# Reading a nanobody interface with chorismate mutase

The target was chorismate mutase from Leucobacter: MNDPKTATLHDVRAAIDALDGQIVELIANRQRWVEAAGALKSDEQAVRAPDRVEQVISKVRGLAVERGASPEVVEAAYRALVAAFIEHELAVHSDAVQAGDARLAIRPALGPDEYPALVDIWRSAVRATHDFLAEGDFARIEGNLAAAYFPAVTLVVAERGGVAVGFAGVAEGGLEMLFVDDSARGTGVGSALLAHAIERLGVTRVDVNEQNPGAHGFYVSRGFEEVGRSELDGDGQPYPILHLALAAR

The starting binder was this nanobody, numbered sequentially along its chain: EVQLVESGGGVVQPGRSLRLSCAASGFTFSDYSMHWVRQAPGKGLEWIGNIGGEGNTKYNPSLKSLVTISRDDSTNTLYLQMNSLRAEDTAIYYCARLGSLLELFGADYWGKGTLVTVSS

Backbone model:
């Protein structure tokens, strides 16, 4: 009979130990999801999420009342738990940036001697994602990168293990270029380049093709919002352009 | 229709100065950064510099002491002032409105160029 009111101290300790095992297992599961959320976030403010903390506390207090637990005990436990997870997520975020920085460093471009490597990155990225681009347009843009496009912007390069894997170009507060080698897509390079461009180079604006919802989603998730739309592109062709800007706060 | 027309080229003696103009039409000139690019005989393109809609300039470091870019938004005109010209400055000079490459659908607009020959 596992009634706490009639159990021996030995029986009570055994029951608590069993519950502690279940609690730790649930904490481990929660940790995996917290780590996944941290990998999707771009900065320390997103990780701290103070409004989200209070939503969680309100929810678990309600659950405590429903289940016959002390809301005060559950709140105290969850404030400590959430604080520990925030510090863990910040450490994981910082280690990923530093491990990425040990392997993924963002630096100024080294000048024209580096331009061929950046052309290779551009080619890799565009061939992987823009199979609709006419070969004549591809060749024209490729031919002008080093001579006209790269000198016209402030270039930063993402480097991993001594190899350039991505770059961004900025002019007058606008993000003009952001390309990641196909082999490095989905590894955080684009996010790191964008964060650097915003924080260090003062980017506040970006234009995206309306027909590219992936790029639109990338910038919106980073705090950009649509502030305008052009029905035609710069050539007067029916390729609408969405004008995005960082939200005012 | 976007049009860019360069003028002011010609034959000039070494050590002299020359001012090039670029007349722009078919777009709201003050909204765009404008660029100067040159191509010497038998060489590739060389970016000279640009000027933003707010008047900010950036120059090729190898040329920045020799050139000044300005714009007059009331006349839709871009200017390149070149001083102390040398034989190696002989080139076709282009003005350009360069597009963003993020989406690959923006267009570059280039003038047809104006030839500057620096010769004694």
């Amino acid at each position: 009979m596992n009634d706490p009111k009639t159990a021996t101290l030995h029986d009570v300790r055994a029951a608590i130990d069993a519950l502690d095992g279940q609690i730790v297992e649930l904490i481990a599961n929660r940790q995996r999801w917290v780590e996944a959320a941290g990998a999707l976030k771009s900065d320390e403010q997103a990780v701290r999420a103070p409004d989200r903390v209070e939503q969680v506390i309100s929810k678990v207090r309600g659950l405590a009342v429903e289940r016959g637990a002390s809301p005060e005990v559950v709140e105290a436990a969850y404030r400590a738990l959430v604080a520990a997870f925030i510090e863990h997520e910040l450490a994981v975020h910082s280690d990923a940036v530093q491990a990425g920085d040990a392997r993924l460093a963002i630096r100024p471009a080294l000048g024209p001697d580096e331009y061929p490597a950046l052309v290779d990155i551009w080619r890799s990225a565009v061939r992987a994602t823009h199979d609709f681009l006419a070969e004549g347009d591809f060749a024209r843009i490729e031919g002008n990168l080093a001579a006209a496009y790269f000198p016209a912007v402030t270039l930063v390069v993402a480097e991993r293990g001594g190899v350039a894997v991505g770059f961004a170009g900025v002019a007058e507060g606008g993000l003009e270029m952001l390309f990641v080698d196909d082999s490095a897509r989905g590894t955080g390079v684009g996010s790191a380049l964008l964060a650097h461009a915003i924080e260090r180079l003062g980017v506040t604006r970006v234009d995206v093709n309306e027909q590219n919802p992936g790029a639109h989603g990338f910038y919106v998730s980073r705090g950009f919002e649509e502030v305008g739309r052009s029905e035609l592109d710069g050539d007067g062709q029916p390729y609408p352009i969405l004008h995005l800007a960082l939200a005012a706060r | 229709e976007v049009q860019l027309v360069e003028s002011g080229g010609g034959v000039v003696q070494p050590g002299r100065s020359l001012r090039l103009s670029c007349a722009a039409s078919g777009f709201t000139f003050s909204d765009y950064s404008m660029h100067w690019v040159r191509q010497a005989p038998g060489k590739g393109l060389e970016w000279i510099g640009n000027i933003g809609g707010e008047g900010n300039t950036k120059y090729n470091p190898s040329l920045k002491s020799l050139v000044t870019i300005s714009r007059d938004d009331s006349t839709n005109t871009l200017y390149l002032q070149m001083n102390s010209l040398r034989a190696e400055d002989t080139a076709i000079y282009y003005c350009a409105r360069l597009g963003s490459l993020l989406e690959l659908f923006g267009a570059d607009y280039w003038g047809k160029g104006t030839l500057v020959t620096v010769s004694s």

Every structure and binding outcome here was computed rather than measured.

## The CDR3 loop

The first design made the change L104P in the binder's CDR3, and the predicted verdict was a loss. Neither it nor the starting design could be placed reliably on the target, so no contacts explained the result. Proline restricts the backbone and lacks an amide hydrogen, either of which may have suited the loop poorly.

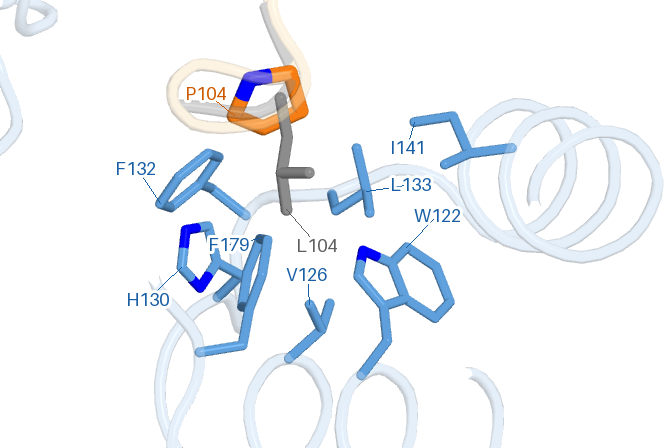
L104P near target H130, F132 and L133, with the old side chain in gray, the new one in orange and target residues in blue. The close-ups each come from a single predicted structure, whose polar contacts are dashed; the text goes by what most predictions agree on, which may be fewer bonds.

With L104V instead, the target was predicted to be bound less well than by the running best, still the starting design. The binding mode remained uncertain. Valine is hydrophobic but, like proline, has less reach than leucine, so the two results hinted that length mattered here.

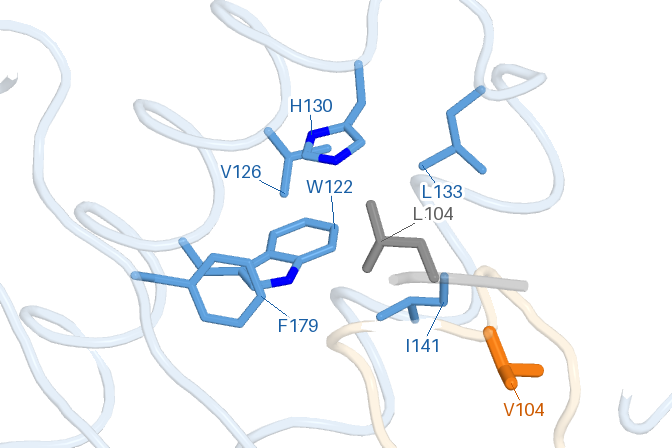
L104V with target residues including V126, H130 and L133.

The next design carried R97G, at the base of CDR3, and its modelled affinity fell below the running best. Again there was no trustworthy complex to inspect. Glycine removed a long, positively charged side chain and may also have loosened the loop.

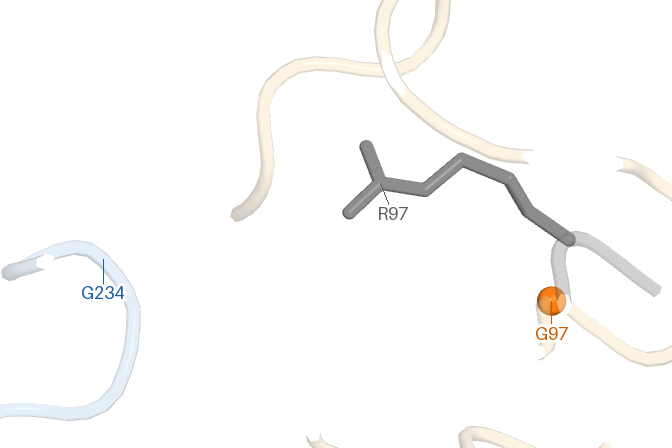
R97G beside target G234.

As for L101M, in the middle of CDR3, the binder ended up with weaker predicted binding. Methionine is a more flexible, unbranched alternative to leucine, but with neither design docked convincingly, the loss could not be traced to a contact.

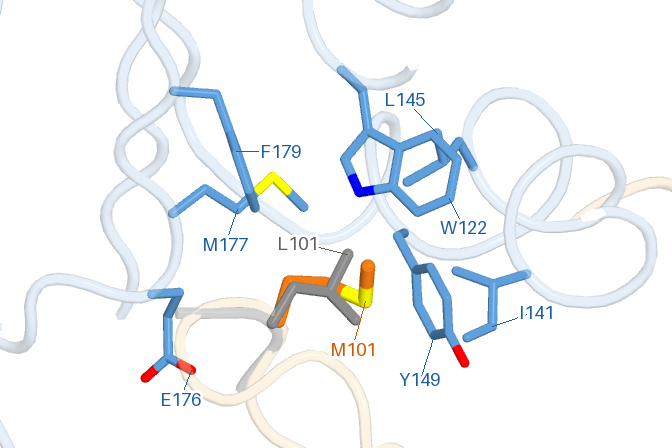
L101M among target I141, Y149, M177 and F179.

Introducing L101V also impaired predicted binding, and the placement stayed unresolved. Both a longer and a shorter side chain had now fallen behind leucine, suggesting that hydrophobicity alone was not enough. The starting design remained the running best.

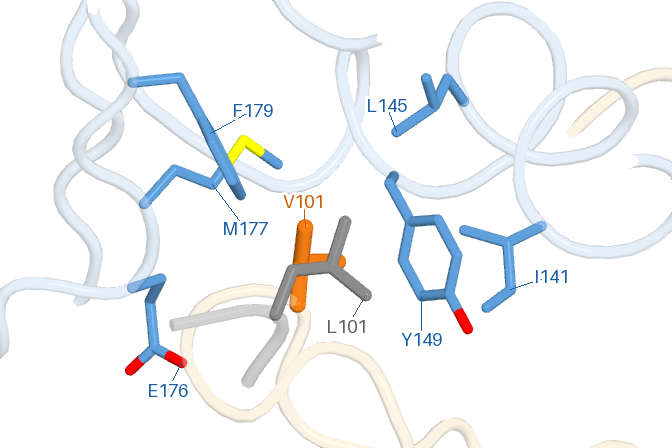
L101V with target I141, L145, Y149 and F179.

## CDR2 beside target R205

G53K put a lysine into CDR2, and the computed verdict was a gain. The binder now took up a credible position on the target. The lysine's surroundings did not explain why: its one notable neighbour was target R205, a like charge that should repel it. Replacing a flexible glycine may have steadied the loop. G53K was carried forward in the new running best.

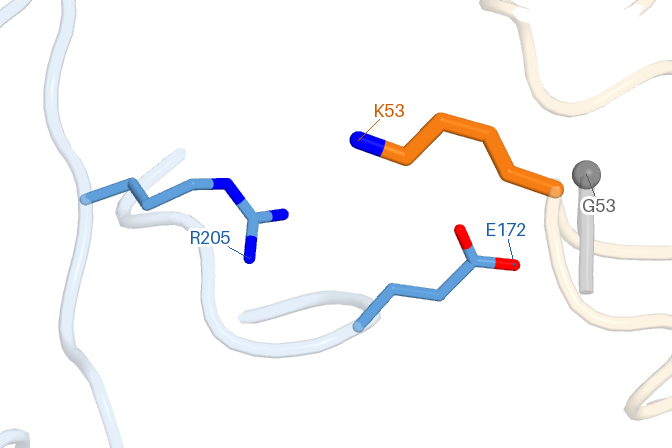
G53K near target E172 and R205.

## The hydrophobic patch around binder L101

Following L101M on this new background, the target was expected to be bound more weakly than by the running best. Binder L101 had nestled against target I141, Y149, M177 and F179, with a backbone-to-backbone hydrogen bond to target E176. With methionine, the complex no longer had a dependable arrangement. Leucine's compact, forked tip probably fitted this largely nonpolar patch better, and it was kept.

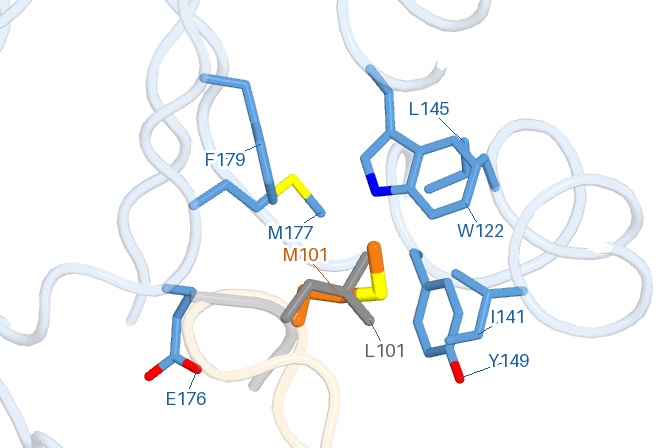
L101M surrounded by target I141, Y149, E176, M177 and F179.

## CDR2 around target E172

The next design paired two CDR2 changes, E54R/N56S, and predicted affinity rose relative to the running best. Binder E54 had made no consistent contact, and N56 had only grazed target E172. Now the backbones of binder R54, G55 and S56 all hydrogen-bonded to E172, as did the serine hydroxyl. A turn lined with such donors is a natural place to hold a carboxylate. R54 also lay against target E172 and R205, despite sharing the latter's charge.

Elsewhere, binder Y32 gained packing and a hydrogen bond at the backbone of target G234, and binder K53 was no longer close to R205. Hydrogen bonds from binder S33 to target E172 and from binder K58 to the backbone of target V153 disappeared. Neither change could be credited alone, and both were carried forward.

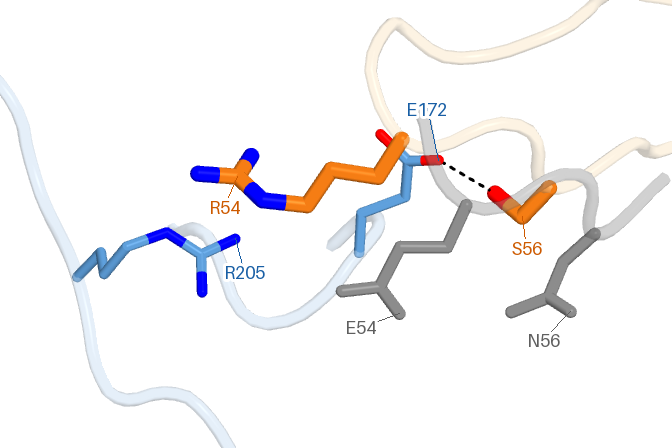
E54R/N56S alongside target E172 and R205.

## CDR3 beside target R140

As for G99Q, the binder came out with better predicted binding. Its glycine had made a backbone hydrogen bond to target Y149, whereas the glutamine bonded to R140 on a target helix. Glutamine's reach and polar amide plausibly suited that arginine.

Other CDR3 contacts adjusted too. Binder E103 came to rest on target I241, while binder L104 traded target H130 for F132 and gained a backbone hydrogen bond to target N209. Binder L101 lost its contact with target L145. The benefit may therefore have been spread along the loop. G99Q joined the running best.

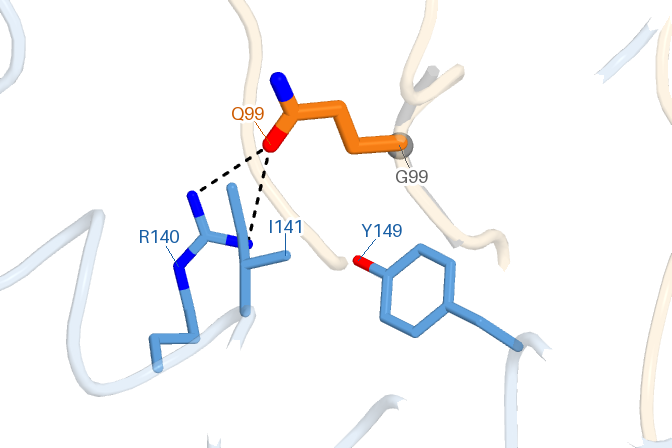
G99Q with target R140, I141 and Y149.

## Polar contacts in CDR2 and CDR3

When introduced into CDR2, G52Y weakened predicted binding. Glycine had only brushed target E172. Tyrosine pressed against target A171 and E172 and hydrogen-bonded to the backbone of target A152, and binder K58 regained its bond to target V153. However, binder K53 lost its backbone hydrogen bond to E172. The bulky ring may have disturbed the turn around that glutamate, costing more than its new contacts returned.

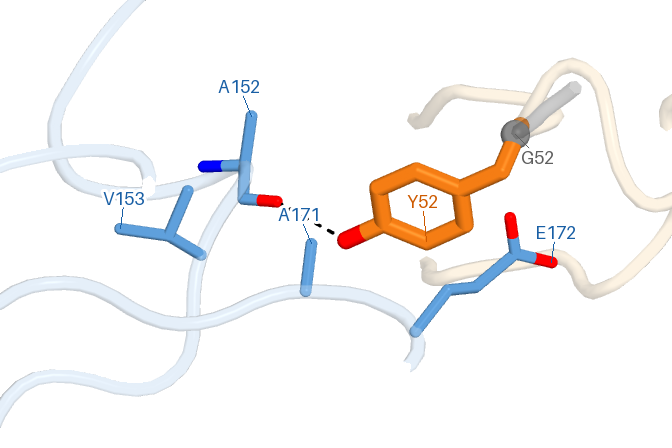
G52Y among target A152, V153, A171 and E172.

R54K/D108E made a charge-preserving swap in each of the two loops, and the predicted verdict was neutral. Binder K54 kept the backbone bond and packing with target E172. It no longer leaned on target R205, though both it and binder K53 sat near that like charge. Binder E108 retained the aspartate's salt bridge to target R140 and hydrogen bond to Y149, and added a bond to target N144.

Binder Q99 gained packing with target I141 and a backbone bond to Y149, while binder G106 lost its backbone bond to R140. With the charges preserved, these trades apparently cancelled out. The running best kept R54 and D108.

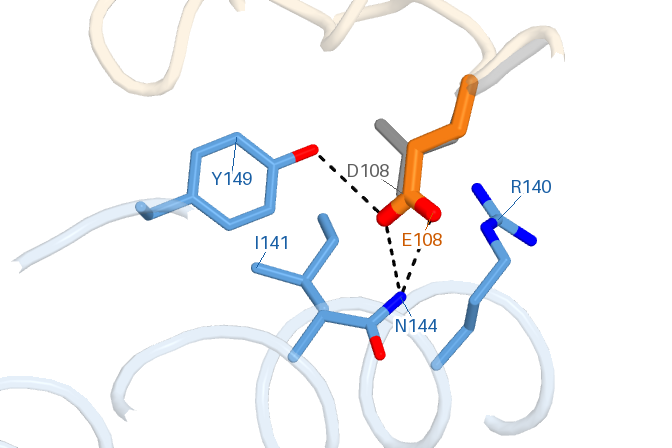
D108E with target R140, N144 and Y149.

## Binder L101 and L102 along the target strand

After L102F in CDR3, the target was predicted to be bound far more weakly than by the running best. Leucine had lain along the target strand formed by L175, E176, M177 and L178. Phenylalanine touched all of these and reached target V206 too, while binder L104 lost contact with target N212. Such modest differences did not account for so large a drop, though the rigid ring may have been too bulky for the space.

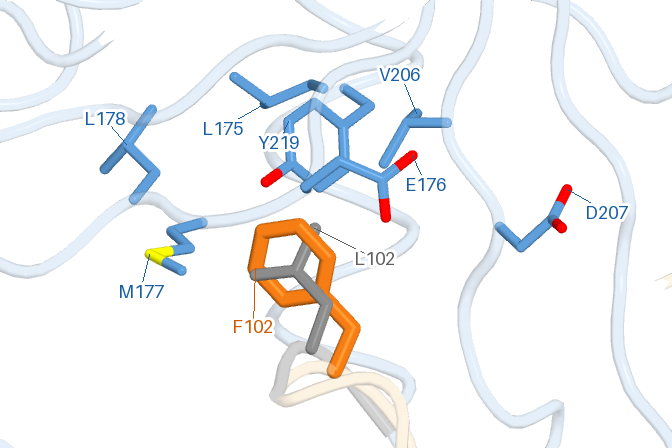
L102F beside target L175, E176, M177, L178 and V206.

Another design carried L101I, and its computed affinity dropped far below the running best. Isoleucine still met target Y149, M177 and F179 but no longer reached I141, and binder L104 came away from target Q211. Isoleucine has the same atoms as leucine but branches nearer the backbone. Together with methionine and valine, it pointed to a requirement for leucine's particular shape.

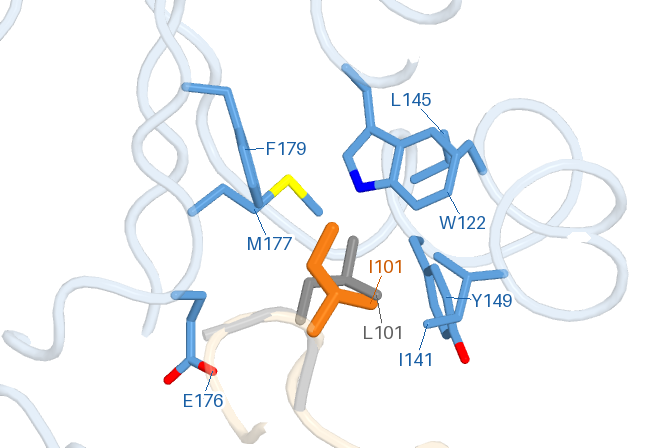
L101I among target I141, Y149, M177 and F179.

## CDR1 and the target loop at G234

With Y32T in CDR1, the binder ended up binding worse in the prediction. Tyrosine had rested on target G234, whereas the shorter threonine found no lasting partner. Binder Y109 also lost its hydrogen bond and packing with target D235. Glycine leaves the backbone exposed to a flat ring, and the two tyrosines may have supported each other against this loop. Y32 stayed.

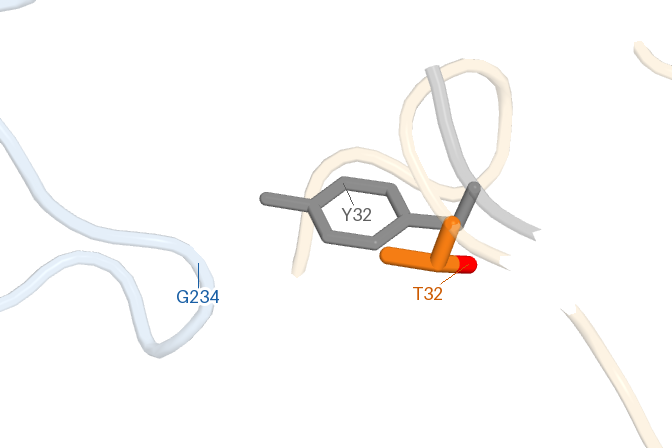
Y32T next to target G234.

## Across the CDR2 and CDR3 surfaces

Introduced together, G52D/L104I sharply impaired predicted binding. Binder D52 put a negative charge against target E172. Binder K53 and R54 both lost their backbone bonds to that glutamate, and R54 lost its packing there as well. In CDR3, I104 kept leucine's contacts with target F132, N209 and N212, including the backbone bond to N209, but missed Q211.

Charge repulsion was a plausible cause. Yet other replacements for L104 had also fared poorly, and the two effects could not be separated. Neither change was kept.

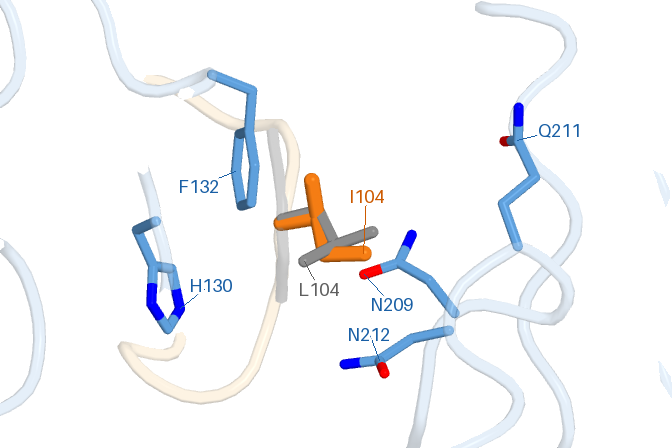
L104I with target F132, N209, Q211 and N212.

L101T/Y109Q altered the middle and end of CDR3, and the predicted verdict was a large loss. Binder T101 gave up leucine's hydrophobic contacts and merely skimmed target E176 and D207. Binder Q109 hardly reached target D235, which the tyrosine had both touched and hydrogen-bonded.

The binder also shifted on the target. Its Q99 lost the bond to target R140, its L102 left target E176, and its E103 left target I241. New hydrogen bonds, from binder K58 to the backbone of target V153 and from binder S100 to E176, evidently did not compensate. A small polar residue at 101 probably suited the nonpolar patch badly, although Y109Q may have shared the responsibility.

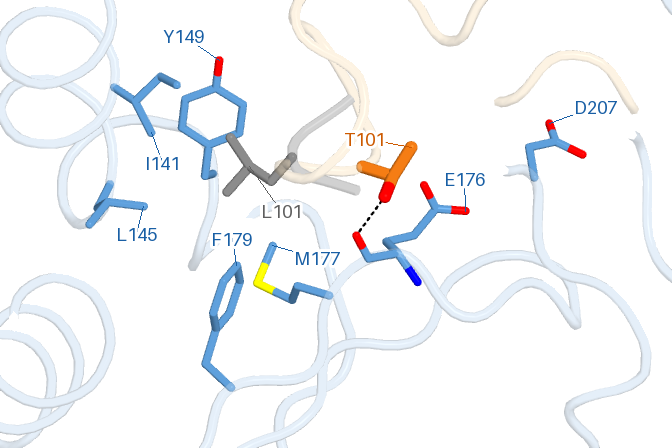
L101T with target I141, Y149, E176, F179 and D207.

## What this target asks of a binder

The best design overall carried G53K/E54R/N56S/G99Q. Its predicted binding was far better than that of the start, and its interface was modelled with moderate confidence.

Its sequence was: EVQLVESGGGVVQPGRSLRLSCAASGFTFSDYSMHWVRQAPGKGLEWIGNIGKRGSTKYNPSLKSLVTISRDDSTNTLYLQMNSLRAEDTAIYYCARLQSLLELFGADYWGKGTLVTVSS

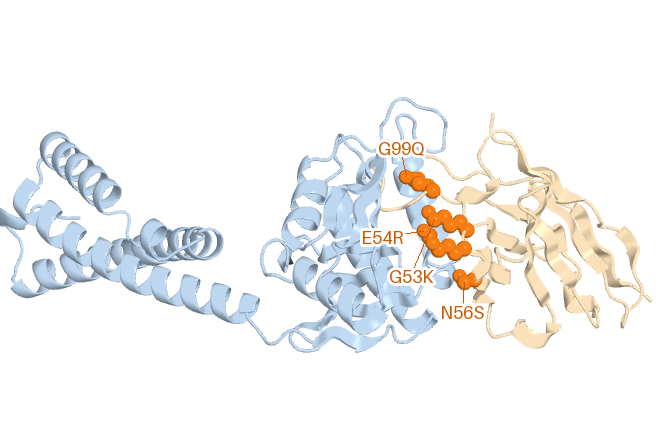
The whole final complex, with the target in pale blue, the binder in pale orange and the side chains that differ from the start as orange spheres.

The predictions favored leucine at three CDR3 positions: L101 against target I141, Y149, M177 and F179, L102 along the target strand from L175 to L178, and L104 beside target F132, N209, Q211 and N212. Every design that replaced one of them fell behind.

Around that core, they favored glutamine at binder 99 and an acidic residue at 108, both facing target R140. In CDR2, they favored a turn offering backbone hydrogen bonds to target E172, with glycine at 52, lysine at 53, and a basic residue at 54 combined with serine at 56. At target G234 and D235, the best design used binder Y32, Y109 and R97, the last forming a salt bridge with D235.

The predictions argued against reshaping the leucines, even conservatively, against bulk or negative charge at binder 52, and against trimming Y32 or R97. Extra contacts alone did not ensure better predicted binding: this target appeared to prefer a close hydrophobic fit in CDR3, with the polar contacts around it left intact.